The target was a bacterial two-component response regulator.

Target sequence: MIAVVDDDPFVRDGLKNLLLSIDHNAMTFESAEEFLGAAEKDSVTCVVADVRMGGISGIEMQDRLKSTGFSAPIIFLTAHCDDATRTRALSGGAFAFLCKPFDEDELLASIGSALTSIQRI

Starting binder sequence: QEIVIDDVEEYRVRVRRRRGKLVLSVDYRRRGSDEWGQVILLSENPNAEVSVERRGRRVIPRLR

Predicted structure:
Amino acid sequence: MIAVVDDDPFVRDGLKNLLLSIDHNAMTFESAEEFLGAAEKDSVTCVVADVRMGGISGIEMQDRLKSTGFSAPIIFLTAHCDDATRTRALSGGAFAFLCKPFDEDELLASIGSALTSIQRI
Amino acid sequence: QEIVIDDVEEYRVRVRRRRGKLVLSVDYRRRGSDEWGQVILLSENPNAEVSVERRGRRVIPRLR
Repeated sequence: MIAVVDDDPFVRDGLKNLLLSIDHNAMTFESAEEFLGAAEKDSVTCVVADVRMGGISGIEMQDRLKSTGFSAPIIFLTAHCDDATRTRALSGGAFAFLCKPFDEDELLASIGSALTSIQRI
Repeated sequence: QEIVIDDVEEYRVRVRRRRGKLVLSVDYRRRGSDEWGQVILLSENPNAEVSVERRGRRVIPRLR
């Protein structure tokens, strides 16, 4: 199960549609807080998240998830693509960092690689 | 349901077939912004009719 965390309903619906186009189901969350509080986290095998949301940031969410033993790969997809943000995300353990507007094939390939990475365990 | 993208300055349309489905994607940038958004629509019918209507600064993508 892939989780999509973004406060933009167009992004949530669009990514859900894109993932379904390659036979992946997604759960969508409108905030980091909602995802952090969700019981469904244990079924999540990959997270696609925005960095800037109305509450806590995606990078802050990543840090909190690490402290709880959450191990699924996180891919950031964001309009805020400065080098400092990218460095913070990757240093925090993000699997990939992608910019909006994004290449759909690049995103799908990154998700595929992320899903393969967890099968090695 | 009708998707309406408001206040569009620039947009790009892509259509792709994926696993026997049709995917309509619109990248858009709103007036006064450098940030791009995206709308992605899906039809289980690979031959669905595609339209992207512009009404002033509104862009309305549809799969039928």

All structures were computed, and every verdict on binding came from a prediction of the interface rather than a measurement.

## Step 1: L41->Y

Checked in silico, L41->Y looked like a downgrade from the starting design. Leucine and tyrosine alike only grazed target N17 from the binder's fourth strand, so the larger ring added no packing. Elsewhere, binder K21 gained a hydrogen bond to the backbone of target L20, while binder R18 lost its salt bridge with target E104. The starting design remained the current lead.

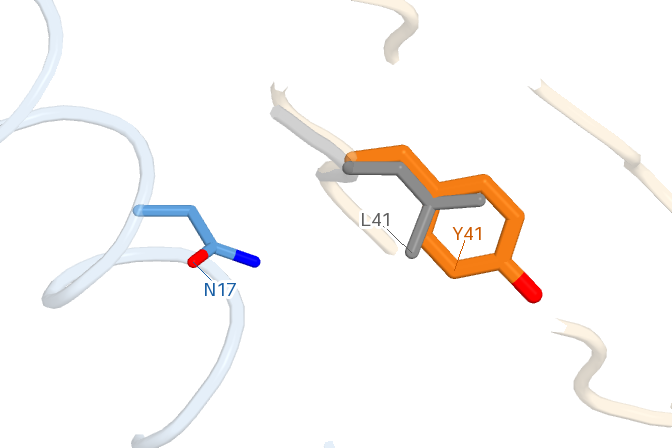
L41->Y beside target N17, with the old side chain in gray, the new one in orange and target residues in blue. Each close-up shows one of several predicted models, with close polar atoms joined by dashes; a bond that most other predictions lack is treated as absent in the text.

## Step 2: R19->Q

R19->Q was evaluated next and gave a looser predicted binder than the current lead. The loop arginine had packed against target I22, hydrogen-bonded to its backbone and formed a salt bridge with target D23. Glutamine kept only the packing, suggesting that arginine's charge and reach mattered here. Binder K21 again gained the bond to target L20, and binder R18 again lost its bridge to target E104.

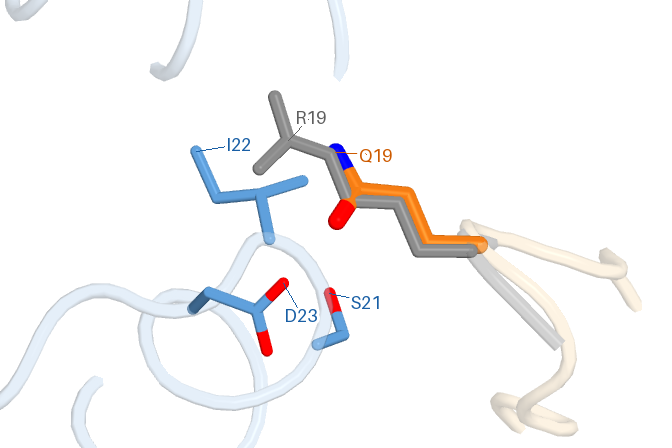
R19->Q with target S21, I22 and D23.

## Step 3: I3->V

With the binder carrying I3->V, affinity was predicted to rise. Both side chains packed against target F10 from the first strand. Valine retained a branched, nonpolar surface suited to an aromatic ring while being a carbon smaller, but the contacts did not reveal why it did better. The variant became the current lead.

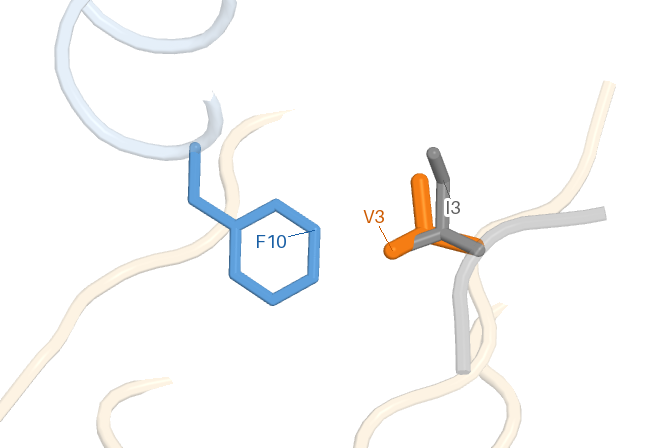
I3->V next to target F10.

## Step 4: S25->E

The S25->E variant, set against the current lead, was a much weaker binder in the model. Serine, on the third strand, had hydrogen-bonded to target E104. Glutamate instead pressed a negative charge against that acidic side chain, and the salt bridge from binder R14 to target E104 also disappeared. Repulsion between the carboxylates was the likely cause, and serine was retained.

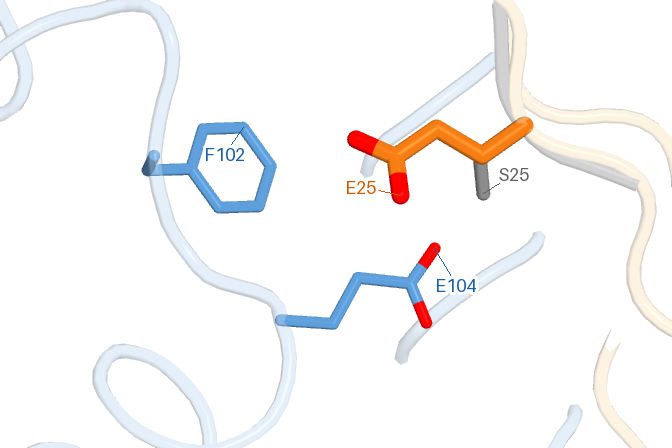
S25->E with target F102 and E104.

## Step 5: R18->Y

A computational check of R18->Y pointed to a large downgrade. From the second strand, arginine had formed salt bridges with target E104 and D105 and packed against target S21 and L108. The tyrosine variant could not be placed reliably on the target, so its contacts were unknown. Removing a positive charge from this acidic patch plausibly accounted for the result.

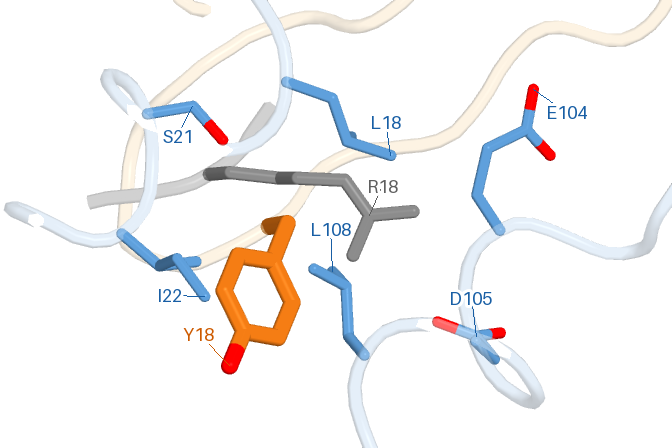
R18->Y among target L18, S21, I22, E104, D105 and L108.

## Step 6: K21->Y

Evaluation of K21->Y yielded a far looser predicted binder than the current lead. Tyrosine preserved this third-strand position's packing against target S21 but could not reproduce lysine's salt bridge with target D23. Binder R18 also lost its bridge to target E104, and binder R19 its hydrogen bond to the backbone of target I22. The lysine's charge may have helped seat these neighbors.

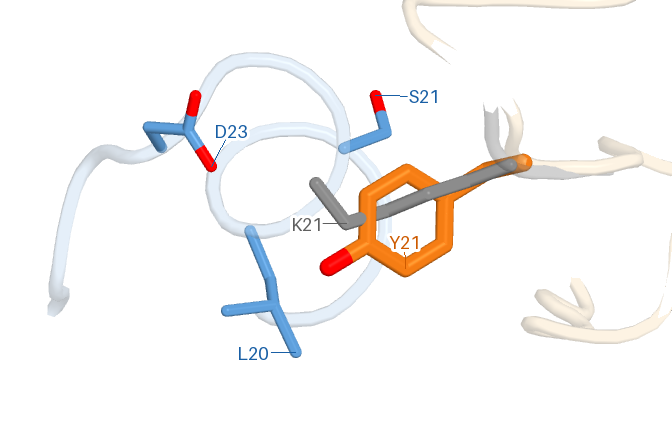
K21->Y with target L20, S21 and D23.

## Step 7: V23->T

When the binder carried V23->T, its computed affinity rose. Threonine resembles valine in shape, with a hydroxyl in place of a methyl, and both made only glancing contact with target S21 from the third strand. Nearby, binder R18 shifted its packing from target S21 to I22. The benefit may therefore have been indirect, although the contacts did not establish this. The replacement joined I3->V in the current lead.

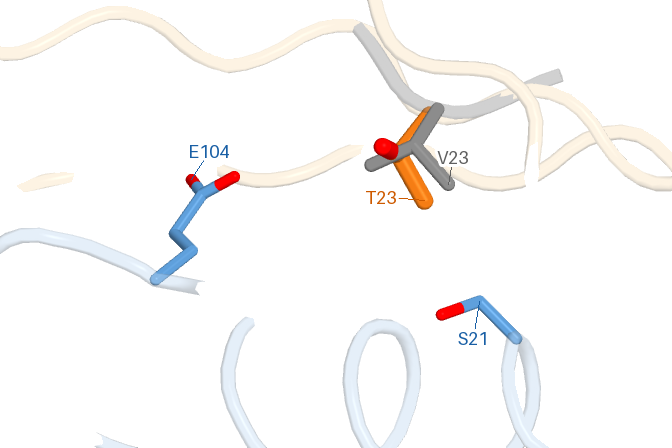
V23->T near target S21 and E104.

## Step 8: L42->Y

Relative to the current lead, the L42->Y variant was predicted to bind far more weakly. Tyrosine, on the fourth strand, met the same helical target residues as leucine: N17, L20 and S21. However, binder R18 lost its salt bridge with target E104, and a hydrogen bond that the lead made from binder K21 to the backbone of target L20 was broken. The ring perhaps fitted this surface less well and disturbed the surrounding interface.

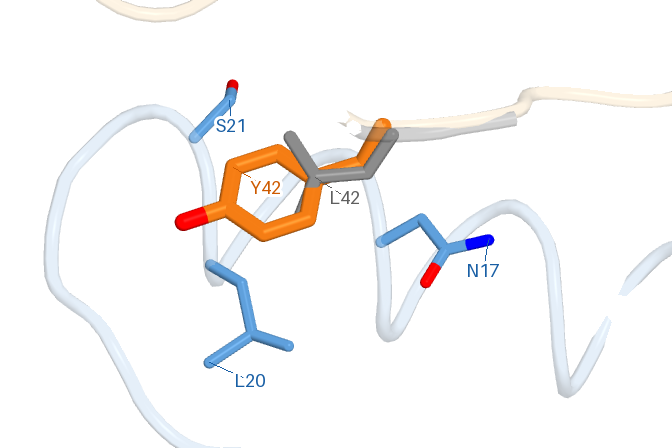
L42->Y against target N17, L20 and S21.

## Step 9: V39->A

In silico, V39->A appeared to be a downgrade. Valine had packed against target F10 from the fourth strand, whereas alanine made no consistent contact with the target. The bridge between binder R18 and target E104 was lost as well. A lone methyl group was probably too short to reach the ring, and valine stayed.

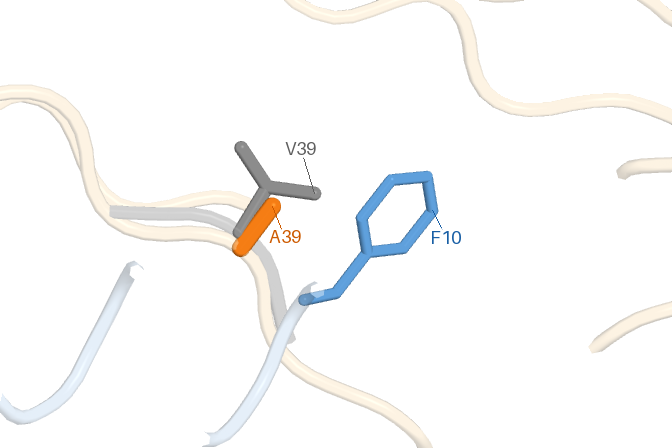
V39->A beside target F10.

## Step 10: K21->R

K21->R, on evaluation, gave a binder modelled as about as tight as the current lead. Arginine reproduced lysine's salt bridge with target D23, its packing against target S21 and its hydrogen bond to the backbone of target L20. Either long, positively charged side chain seemed to serve. With no clear gain, lysine was kept.

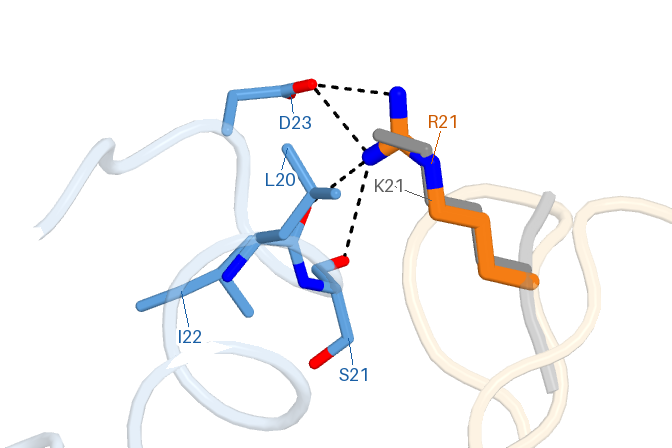
K21->R with target L20, S21, I22 and D23.

## Step 11: I40->R

With I40->R in the binder, affinity was expected to fall sharply. Isoleucine, on the fourth strand, had packed against target G14 and L18 while its backbone hydrogen-bonded to target N17. Arginine kept these contacts and added packing against target N17 and E104, a hydrogen bond to the backbone of G14 and a salt bridge with E104. The added contacts did not explain the decline; burying a charged group at a site suited to a nonpolar one may have cost more than they returned.

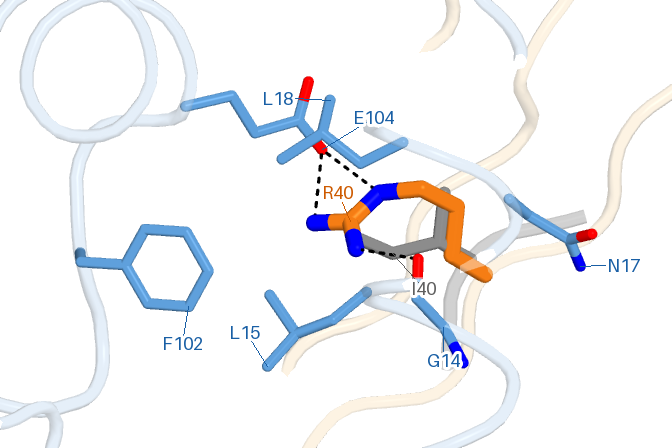
I40->R among target G14, L15, N17, L18, F102 and E104.

## Step 12: L42->K

The L42->K variant was computed to be a much weaker binder than the current lead. Leucine had lain against target N17, L20 and S21, but with lysine no dependable binding arrangement emerged. Taken with the tyrosine result, this suggested that the site preferred a compact, nonpolar side chain to either a larger ring or a flexible, charged chain.

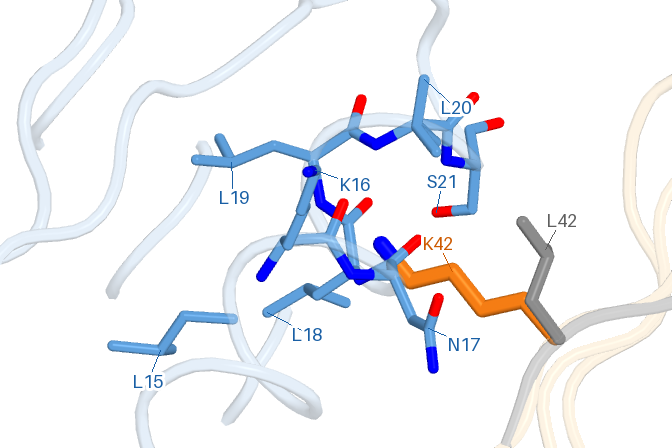
L42->K laid onto the earlier design's pose, with target residues L15 through S21.

## Step 13: K21->I

Checked computationally, K21->I looked like a severe downgrade. The variant's position on the target was uncertain, so no new contacts could be assigned. Isoleucine's hydrocarbon side chain could supply neither lysine's salt bridge with target D23 nor a hydrogen bond to the backbone of target L20, which offered a likely explanation.

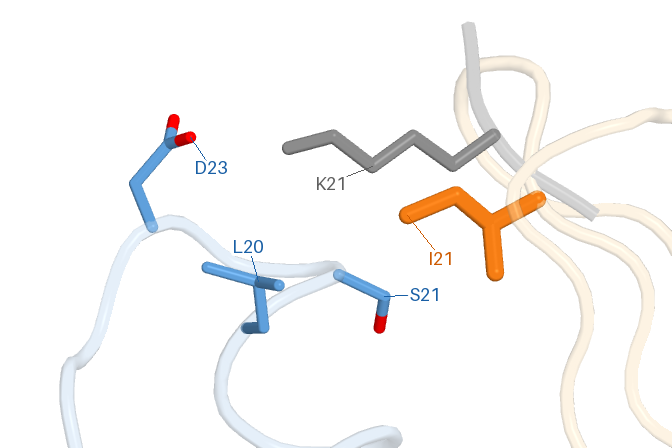
K21->I near target L20, S21 and D23.

## Step 14: K21->Q

K21->Q was then evaluated, and the resulting binder was predicted to be far looser than the current lead. Again, the model settled on no trustworthy complex. Glutamine can donate hydrogen bonds but has no charge to pair with target D23. Since only arginine had matched lysine, positive charge, rather than polarity alone, appeared to be the requirement.

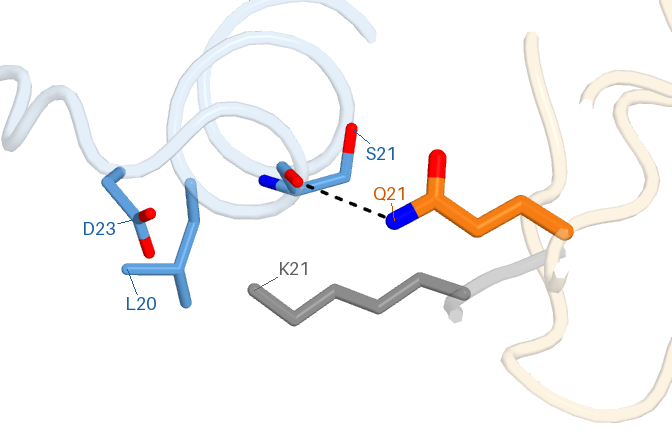
K21->Q near target L20, S21 and D23.

## Step 15: Q38->V

Once the binder carried Q38->V, its predicted affinity rose markedly. Both residues packed against target F102 from the fourth strand. Glutamine had hydrogen-bonded to target E104 in the starting design, but that bond was already absent from the current lead. Valine probably offered the aromatic ring a better nonpolar partner, and its branched side chain also favors strand structure. It was carried forward with I3->V and V23->T.

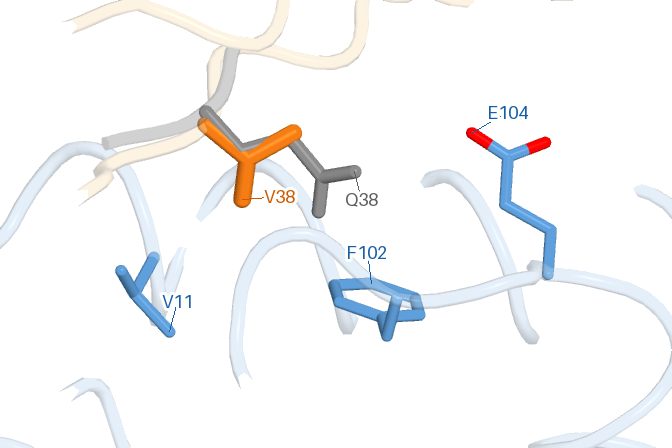
Q38->V with target V11, F102 and E104.

## Step 16: I40->T

Set against the new lead, the I40->T variant was a far weaker binder by prediction. Threonine maintained the backbone hydrogen bond to target N17 and the packing against target G14, but no longer reached target L18. A smaller, more polar side chain presumably covered this part of the helix less effectively than isoleucine.

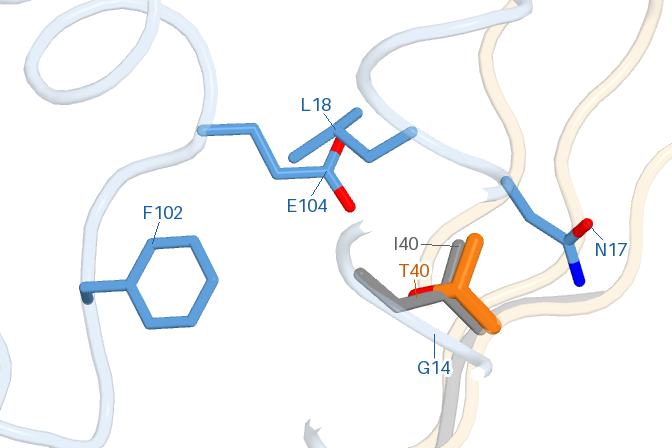
I40->T with target G14, N17, L18, F102 and E104.

## Step 17: R18->L

The in silico check of R18->L indicated a major downgrade. In the current lead, arginine bridged to target E104 and D105 and packed against target I22 and L108. Leucine lost these interactions and only brushed target S21 and I22. Together with the tyrosine variant, it implied that hydrophobic bulk could not stand in for a long, positively charged side chain.

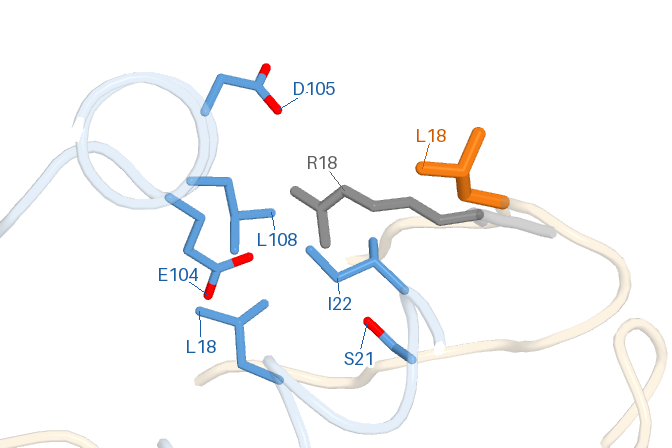
R18->L among target L18, S21, I22, E104, D105 and L108.

## Step 18: I40->S

Evaluating I40->S produced a much looser modelled binder than the current lead. Serine still touched target G14 and L18, and the backbone hydrogen bond to target N17 persisted. Binder R18 gained packing against target E104, while binder K21 lost its packing against target S21. Because arginine, threonine and serine all fared poorly with the backbone bond intact, isoleucine's nonpolar bulk seemed to be what mattered.

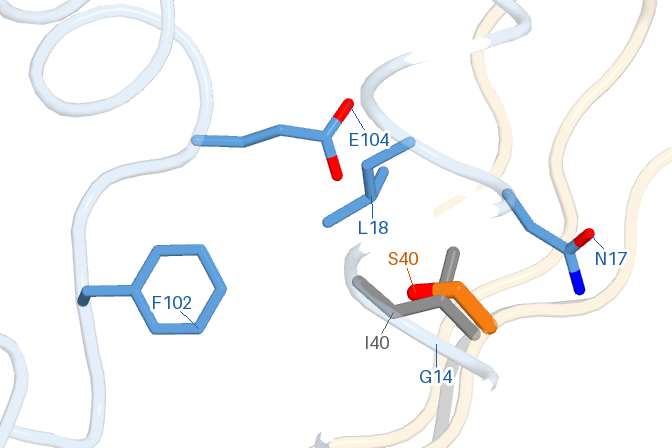
I40->S with target G14, N17, L18, F102 and E104.

## Step 19: V4->E

With the binder carrying V4->E, affinity was predicted to hold roughly steady. Valine and glutamate each had only marginal contact with target F10 from the first strand. The position apparently lay far enough outside the interface to tolerate a charge, and the current lead was unchanged.

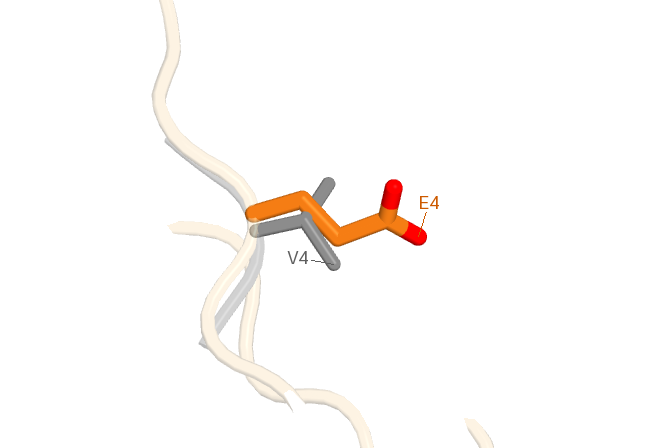
V4->E, with no target residue close enough to be drawn.

## Final design

The best design overall was the one reached at step 15, carrying I3->V/V23->T/Q38->V. It was predicted to bind far better than the starting design, and its interface was modelled with confidence.

Final binder sequence: QEVVIDDVEEYRVRVRRRRGKLTLSVDYRRRGSDEWGVVILLSENPNAEVSVERRGRRVIPRLR

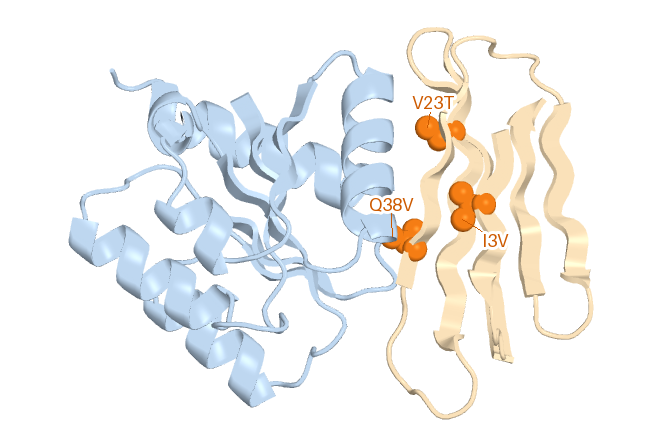
The final complex, with the target in pale blue, the binder in pale orange and side chains that differ from the start as orange spheres.

The predictions favored nonpolar side chains of moderate size along the binder's fourth strand: V38 against target F102, V39 against target F10, I40 over target G14 and L18, and L42 against target N17, L20 and S21. Binder V3, I5 and Y28 also packed against target F10. Valine was preferred to isoleucine at binder position 3, and threonine to valine at position 23, for reasons the contacts left unresolved.

Opposite the target's acidic residues, the predictions favored positive charge: binder R18 for target E104 and D105, and binder R19 with lysine or arginine at position 21 for target D23. Binder R14 and R16 also formed salt bridges in the final model, though neither was varied, and the small, neutral binder S25 hydrogen-bonded to target E104.

The predictions disfavored neutral residues at binder positions 18, 19 and 21, an acid at 25, shortening at 39, polar or charged side chains at 40, tyrosine at 41, and tyrosine or lysine at 42. As I40->R showed, extra contacts did not ensure better predicted binding where the side chain's chemistry seemed ill suited to its site.